# A minibinder against a helix-and-loop surface of a response regulator

The binder covers a patch of a Cystobacterineae response regulator formed by two helices and a loop. Nonpolar side chains fill the middle, acidic ones line the rim, and the loop offers backbone groups for hydrogen bonding.

Target sequence: MGPVLIVDDEFGIVEAVRDLLSDEGYRTATALNGRDALERMRQERPSMILLDYMMPVLNGPGVLESMQKDPALRDVPVVMMSASPPDFWQHLPCAGFLPKPFDIEQLLDVVRRMIGPPPLTH

Starting binder, 71 residues: HIPTPGESEEMERRRAEDNARRRKEYQEELLFLEQERKELLKLPDDGANAERLAEVKRAIKHAKLQIAQLR

Modelled complex:
């Protein structure tokens, strides 16, 4: 199973989400901008992506567009993260939306819904 | 109606002040929770202590997550 890729330009968010998902037993990978995110996806295909909407270099919609053009990435589920849940997100090629600020339960619910429970790690 | 530039600046200022206040509250809670975690680690690893330690660890992670989002 590929990692959950966490993409956000805010380091504190990336670290907090990584710690939460890792402690639950999920493999994780991180990126601080959209270009780095695409490079990581091509290095190892993620099982899903938590993708921030507003980022420098290449924003969330730009990452989505690039993924749609790559047959290896086209079917990877993407959950967008944003403080402003605009109505037009429904027209984006993503599997879901996680409004900021979100809590642990919202995060874990969306991840479990997309890729199922973590593997056993006792 | 689209807010004017002045209205947008005031709305952003109020949000930043609210975020700073809530962030401070979580930072204070985090300090308390970290101390509680330290004390629990000194206790015997029985069922009740293990359960409380897990609850405290989860609360620490929640506080850290909120702090990161309330910048």
């Amino acid at each position: 199973m590929g990692p959950v890729l966490i993409v956000d330009d805010e380091f504190g968010i990336v670290e907090a989400v990584r710690d939460l998902l890792s402690d639950e037993g999920y493999r994780t990978a991180t990126a601080l901008n959209g270009r780095d995110a695409l490079e990581r996806m091509r290095q190892e295909r993620p099982s899903m992506i938590l993708l921030d909407y507003m980022m420098p270099v290449l924003n969330g919609p730009g990452v989505l567009e690039s993924m749609q053009k790559d047959p290896a990435l086209r079917d990877v589920p993407v959950v967008m993260m944003s403080a402003s849940p605009p109505d037009f997100w429904q027209h984006l090629p993503c599997a879901g939306f996680l409004p900021k600020p979100f809590d642990i339960e919202q995060l874990l619910d969306v991840v479990r819904r997309m890729i199922g429970p973590p593997p056993l790690t006792h | 109606h689209i807010p004017t530039p002045g209205e947008s600046e005031e709305m952003e200022r109020r949000r930043a002040e609210d975020n700073a206040r809530r962030r401070k509250e979580y930072q204070e809670e985090l300090l308390f929770l970290e101390q509680e975690r330290k004390e629990l680690l000194k206790l015997p690893d029985d069922g009740a202590n293990a359960e409380r330690l897990a609850e405290v660890k989860r609360a620490i992670k929640h506080a850290k997550l909120q702090i990161a989002q309330l910048r």

All structures and binding outcomes here are computer predictions, not measurements. Each round applies one or more swaps to the parent sequence, meaning the best design so far, and is compared with it.

The starting binder docks through its second helix. Its L65 sits centrally against target A16, L20, F102, D103 and I104, with binder R58, K61 and H62 on one side and Q66, A68, Q69 and the terminal R71 on the other.

## The helix face and the acidic rim

Round 1 combines K61G, K64Y and Q69M, and the variant underperforms the start in silico by a wide margin. In the parent sequence, K61 forms a salt bridge with target D23, K64 grazes target A16, and Q69 hydrogen-bonds to the backbone of target F102. The variant has no reliable bound structure, but glycine and methionine cannot supply those polar links, and glycine may also loosen the helix.

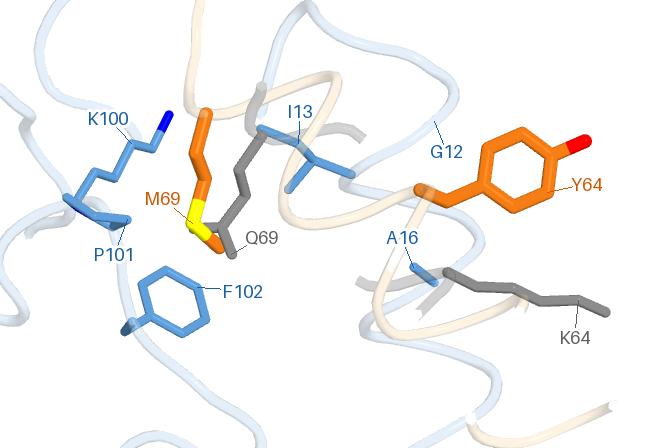
Q69M and K64Y near target I13, A16, P101 and F102, with old side chains in gray, new ones in orange and target residues in blue. In every panel, a dashed line is a polar contact in that particular model; the discussion ignores those that don't recur across predictions.

With R58F, K61L and L65W, the round 2 variant is predicted to bind more weakly. Binder R58 had rested against target I104, K61 had paired with target D23, and L65 had filled the center. Tryptophan may be too large there, though the variant's placement is uncertain and the swaps cannot be separated.

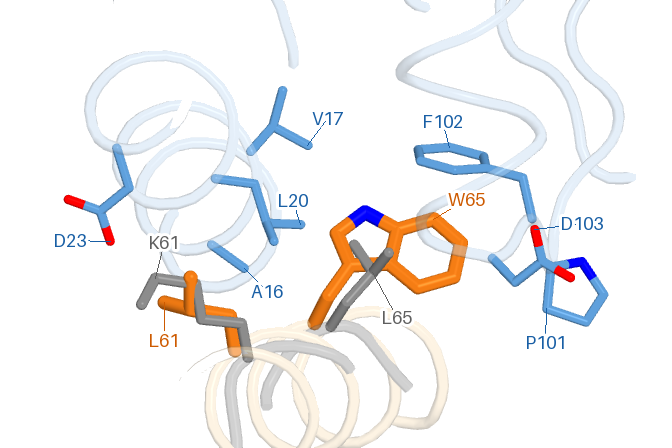
L65W and K61L, laid onto the parent's pose, near target A16, L20, D23 and F102.

Round 3 makes the single swap K61H, which outperforms the start in silico and is carried forward. Histidine keeps lysine's contacts with target L20 and D23, extends to target D19, and replaces the salt bridge to D23 with a hydrogen bond. A compact polar ring plausibly suits this border between nonpolar and acidic surface. Elsewhere, binder R58 gains a salt bridge with target E105, while L65 loses its packing against target L20 and R71 its packing against target E10.

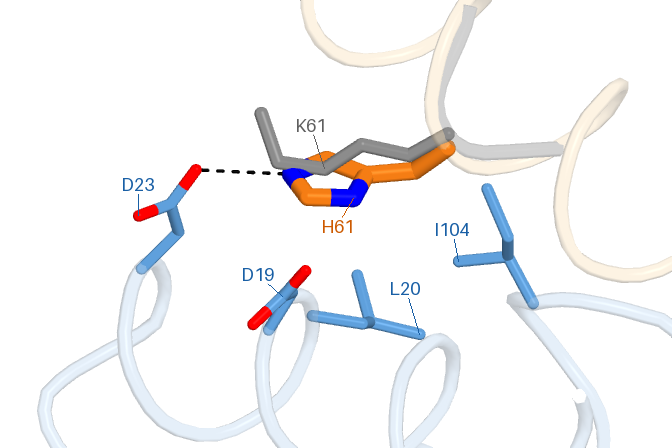
K61H beside target D19, L20 and D23.

In round 4, D46E, H61F and R71Q lead to much weaker predicted binding. Phenylalanine touches the same target residues as histidine but cannot hydrogen-bond to target D23. Binder Q71 gives up the salt bridge with target E10, and binder position 46, in a loop, has no lasting contact either way. Binder L65 also parts from target I104, and a new salt bridge from binder K57 to target D23 evidently does not compensate.

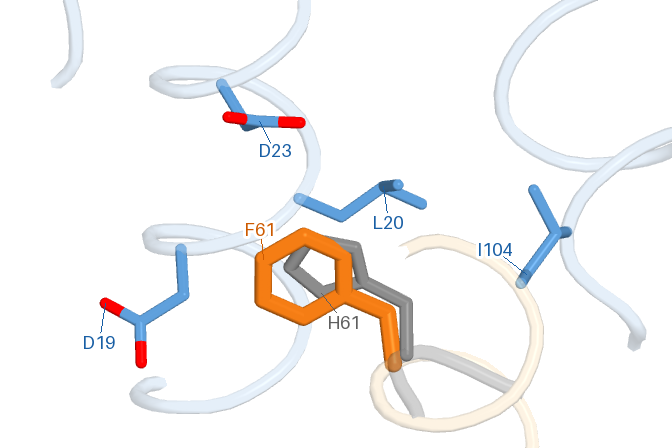
H61F with target D19, L20, D23 and I104.

Round 5 brings K64G, Q69F and R71Y, and underperforms heavily in silico. No dependable complex emerges, so the explanation rests on what is removed: the Q69 amide that bonds to target F102 and the R71 charge that pairs with target E10. Binder K64 makes little contact, but a glycine in its place could destabilize the helix.

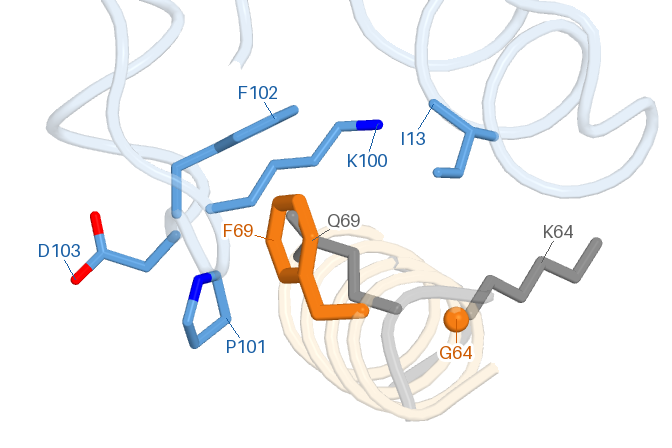
Q69F and K64G, overlaid on the parent's pose, near target I13, P101 and F102.

K57R, H61E and H62F make up round 6, whose variant is predicted to bind far more weakly. In the parent sequence, K57 and H62 only brush target D23 and I104, respectively, while H61 is closely engaged. Glutamate at 61 would face target D19 and D23, so charge repulsion is a reasonable suspect, although there is no trustworthy structure to confirm it.

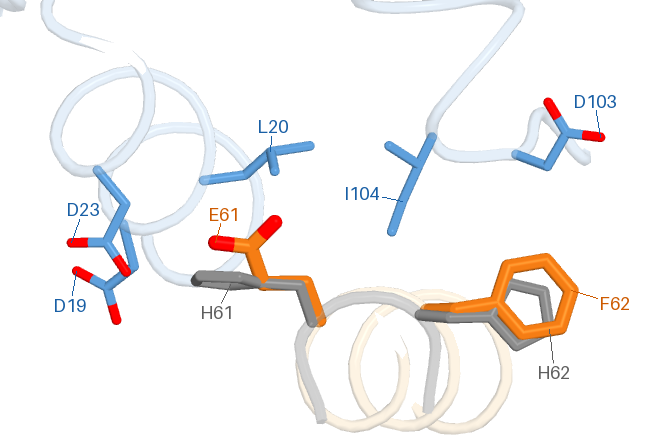
H61E and H62F, placed on the parent's pose, with target D19, D23, D103 and I104.

Round 7 pairs R58A with K64L and falls far below the parent sequence in silico. Alanine lacks the reach and charge that let R58 lie against target I104 and pair with target E105. Both swaps also remove positive charge near an acidic surface, which may matter, but how this variant docks is unresolved.

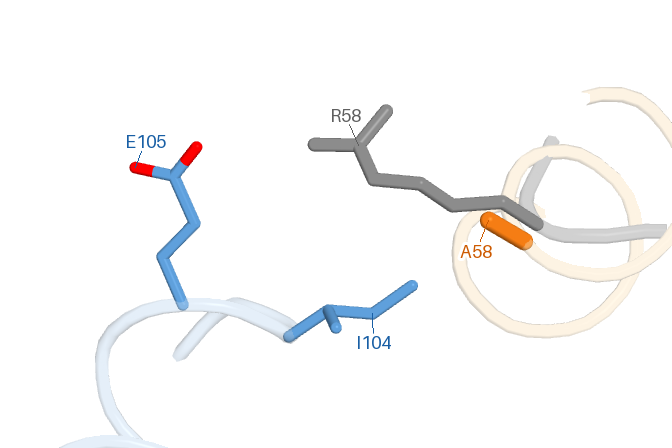
R58A next to target I104 and E105.

## The target loop and its neighboring helices

In round 8, A68L and Q69F give a design predicted to bind more weakly. Leucine meets target G12 and I13, just as alanine does. Phenylalanine keeps glutamine's neighbors and adds target K100, but the hydrogen bond to the backbone of target F102 disappears, as does the salt bridge from binder R58 to target E105. Extra nonpolar contact appears to be a poor trade for these polar links.

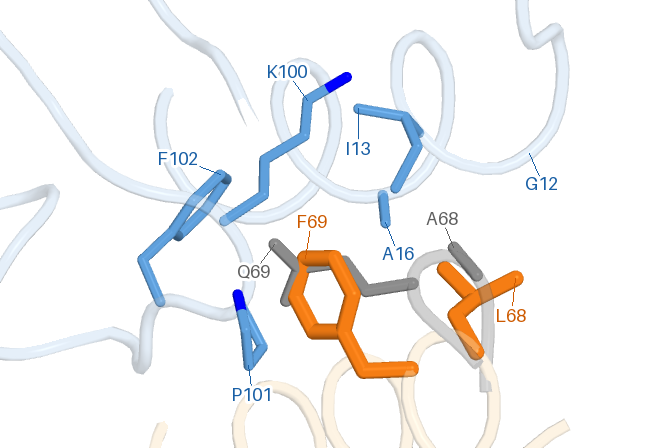
Q69F and A68L among target G12, I13, K100, P101 and F102.

Round 9 combines the reversion H61K with Q66M and performs about level in silico, so the parent sequence stays. Lysine restores the salt bridge to target D23 but leaves target D19, and binder R58 loses its pairing with target E105. Meanwhile, binder M66 and L70 settle against target P101, and L65 regains target L20. Since histidine beats lysine as a single swap, this added packing may offset the reversion.

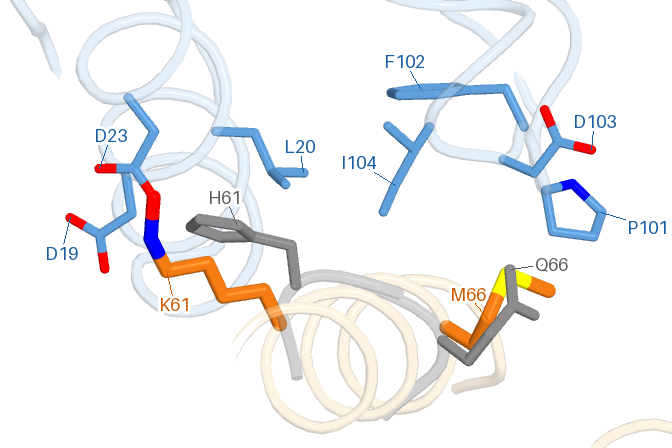
H61K and Q66M with target L20, D23, P101 and F102.

The round 10 variant, carrying H61M, Q66M and Q69L, underperforms in silico. Binder M61 still touches target L20 and D23, and L69 lies against target I13 and the loop, but neither can keep its predecessor's hydrogen bond. This time M66 merely skims target F102 and D103. The lost hydrogen bonds are a likely cost, though their shares are unknown.

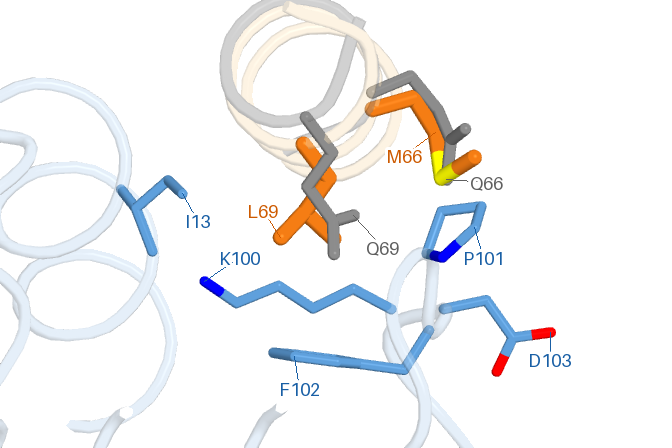
Q69L and Q66M near target I13 and K100 through D103.

Round 11 tests H62I alone, and predicted binding is essentially unchanged. Isoleucine rests against target I104, which histidine hardly reaches, and binder R71 regains packing with target E10. More nonpolar contact at 62 seems to add little in itself, and the swap is not kept.

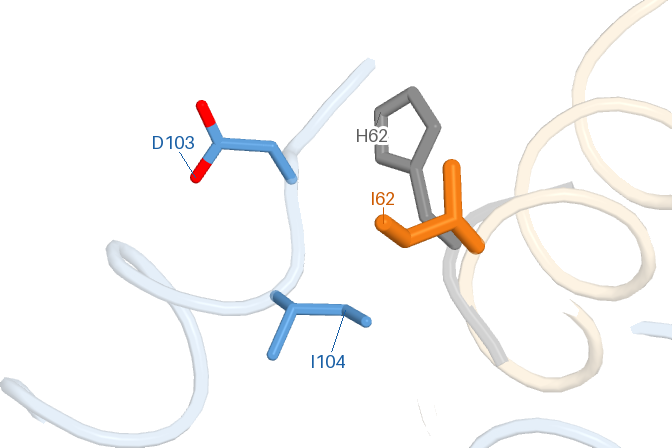
H62I beside target D103 and I104.

S8E, A20R and H61L follow in round 12, and the result is predicted to bind more weakly. Binder positions 8 and 20 lie in the first helix and make no lasting target contact before or after. Leucine at 61 covers target D19, L20 and D23 without the hydrogen bond, and binder L65 loses target I104. The same pattern accompanies phenylalanine in round 4, suggesting that 61 benefits from a polar group, although the first-helix swaps may contribute.

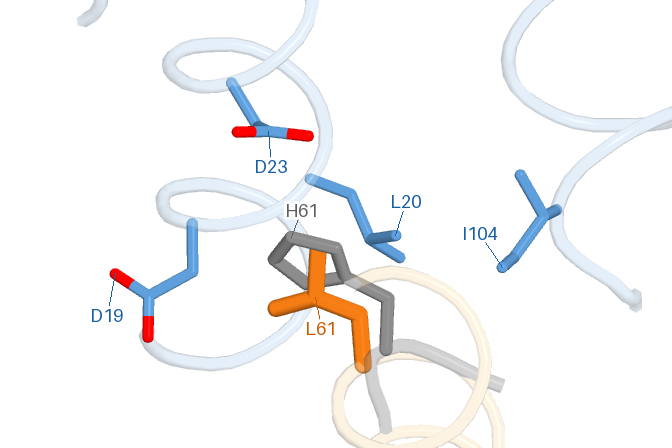
H61L facing target D19, L20 and D23.

## The loop-to-helix junction and the ends of the patch

Round 13 introduces N19Y and H62E, a pair that outperforms in silico and joins the parent sequence. Where histidine made only glancing contact, glutamate lies against target D103 and I104 and hydrogen-bonds to the I104 backbone. Backbone NH groups at the start of a helix are good partners for a carboxylate, which may explain why an acid fits beside acidic neighbors. Binder Y19, in the first helix, now lightly touches target P101, and R71 regains packing with target E10, so neither swap can take sole credit.

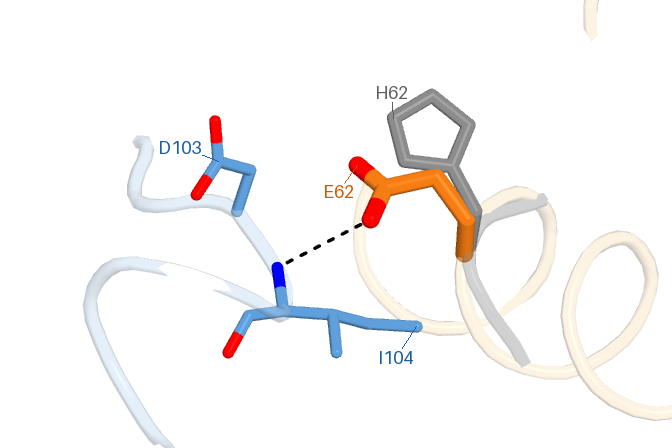
H62E next to target D103 and I104.

Round 14 makes only Q66T, which underperforms in silico. In the parent sequence, Q66 hydrogen-bonds to the backbone of target F102, whereas the shorter threonine has no lasting target contact. Binder E62 also loses its contact with target D103 and its bond to target I104. Positions 62 and 66 are a helical turn apart, and glutamine's reach may help hold both in place.

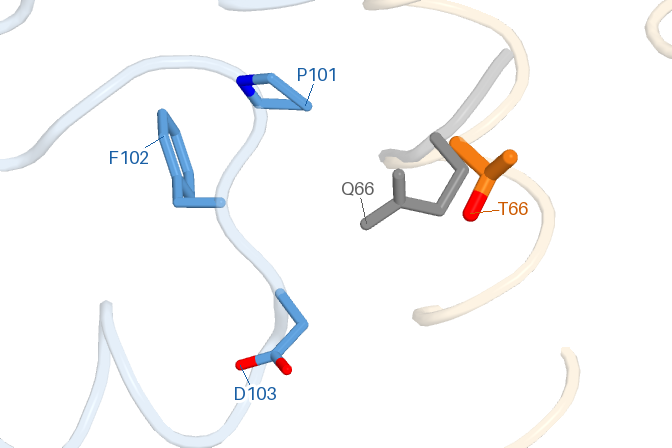
Q66T near target P101, F102 and D103.

With R58E, E62A and L65F, the round 15 variant is predicted to bind far more weakly. Phenylalanine reaches more of the center than leucine, adding target V17, L20 and L107, and binder K64 gains a salt bridge with target D19. However, E58 and A62 scarcely meet target I104, the backbone bonds from binder positions 62 and 66 vanish, and Q69 loses packing against target I13 and F102. The larger ring may push the helix off the loop, and E58 may be repelled by target E105.

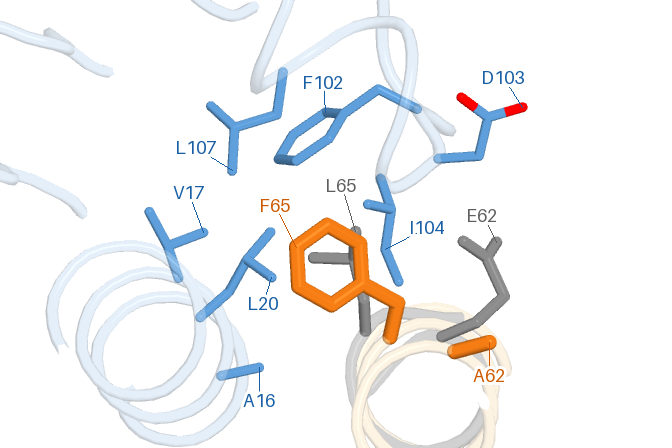
L65F and E62A among target V17, L20, F102, I104 and L107.

Round 16 applies L31P, K64R and R71Q, and the variant is predicted to bind more tightly, so all three are kept. The contacts do not explain this. Binder position 31 has no lasting target contact, R64 grazes target A16 as lysine did, and Q71 loses arginine's packing and salt bridge with target E10. Proline usually disrupts helices, so its presence in the first helix is no general recipe.

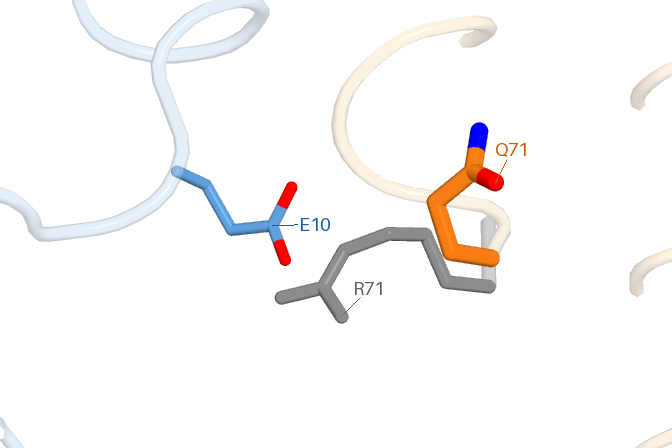
R71Q with target E10.

Round 17 joins H61M, E62F and A68L, and underperforms in silico by a large margin. These swaps remove the side chains that hydrogen-bond to target D23 and the backbone of target I104, and add bulk against target G12 and I13. Any of them could be responsible, and the variant cannot be placed reliably on the target.

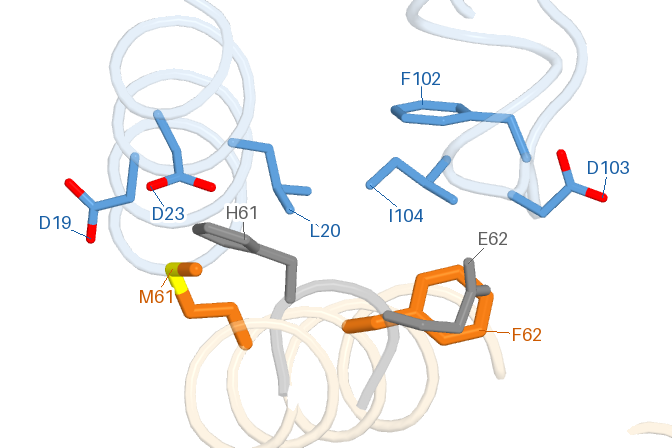
H61M and E62F near target D19, D23, D103 and I104.

## The whole interface

The best design overall is the round 16 variant, which is predicted to bind far more tightly than the start and has a confidently modelled interface. It carries N19Y, L31P, K61H, H62E, K64R and R71Q.

Final sequence: HIPTPGESEEMERRRAEDYARRRKEYQEELPFLEQERKELLKLPDDGANAERLAEVKRAIHEARLQIAQLQ

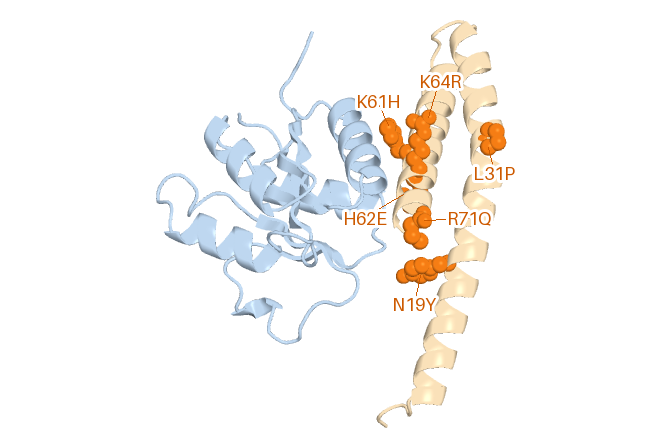
The final complex, with the target in pale blue, the binder in pale orange and side chains that differ from the start as orange spheres.

The predictions favor a binder helix with a modest nonpolar center surrounded by hydrogen bonds. Binder L65 covers target F102, D103 and I104, A68 sits against target G12 and I13, and L70 rests on target P101. Larger residues at 65 or 68 appear only in variants that underperform, though always alongside other swaps.

At the acidic rim, the predictions favor histidine at binder position 61, the only gain isolated by a single swap, which both packs and bonds to target D23. Lysine is workable there, and arginine is worth keeping at 58, beside target I104 and E105. Along the loop, the favored side chains are polar and long enough to reach the target backbone: glutamate at 62 for target I104, and glutamine at 66 and 69 for target F102. Methionine may be tolerated at 66, and the salt bridge from binder position 71 appears dispensable.

The changes to avoid, on these predictions, are shortening 66 to threonine and, with less certainty because they come in combinations, acids at 58 or 61, glycine in the binding helix, and nonpolar side chains that add or preserve contact at 61 or 69 while giving up a hydrogen bond.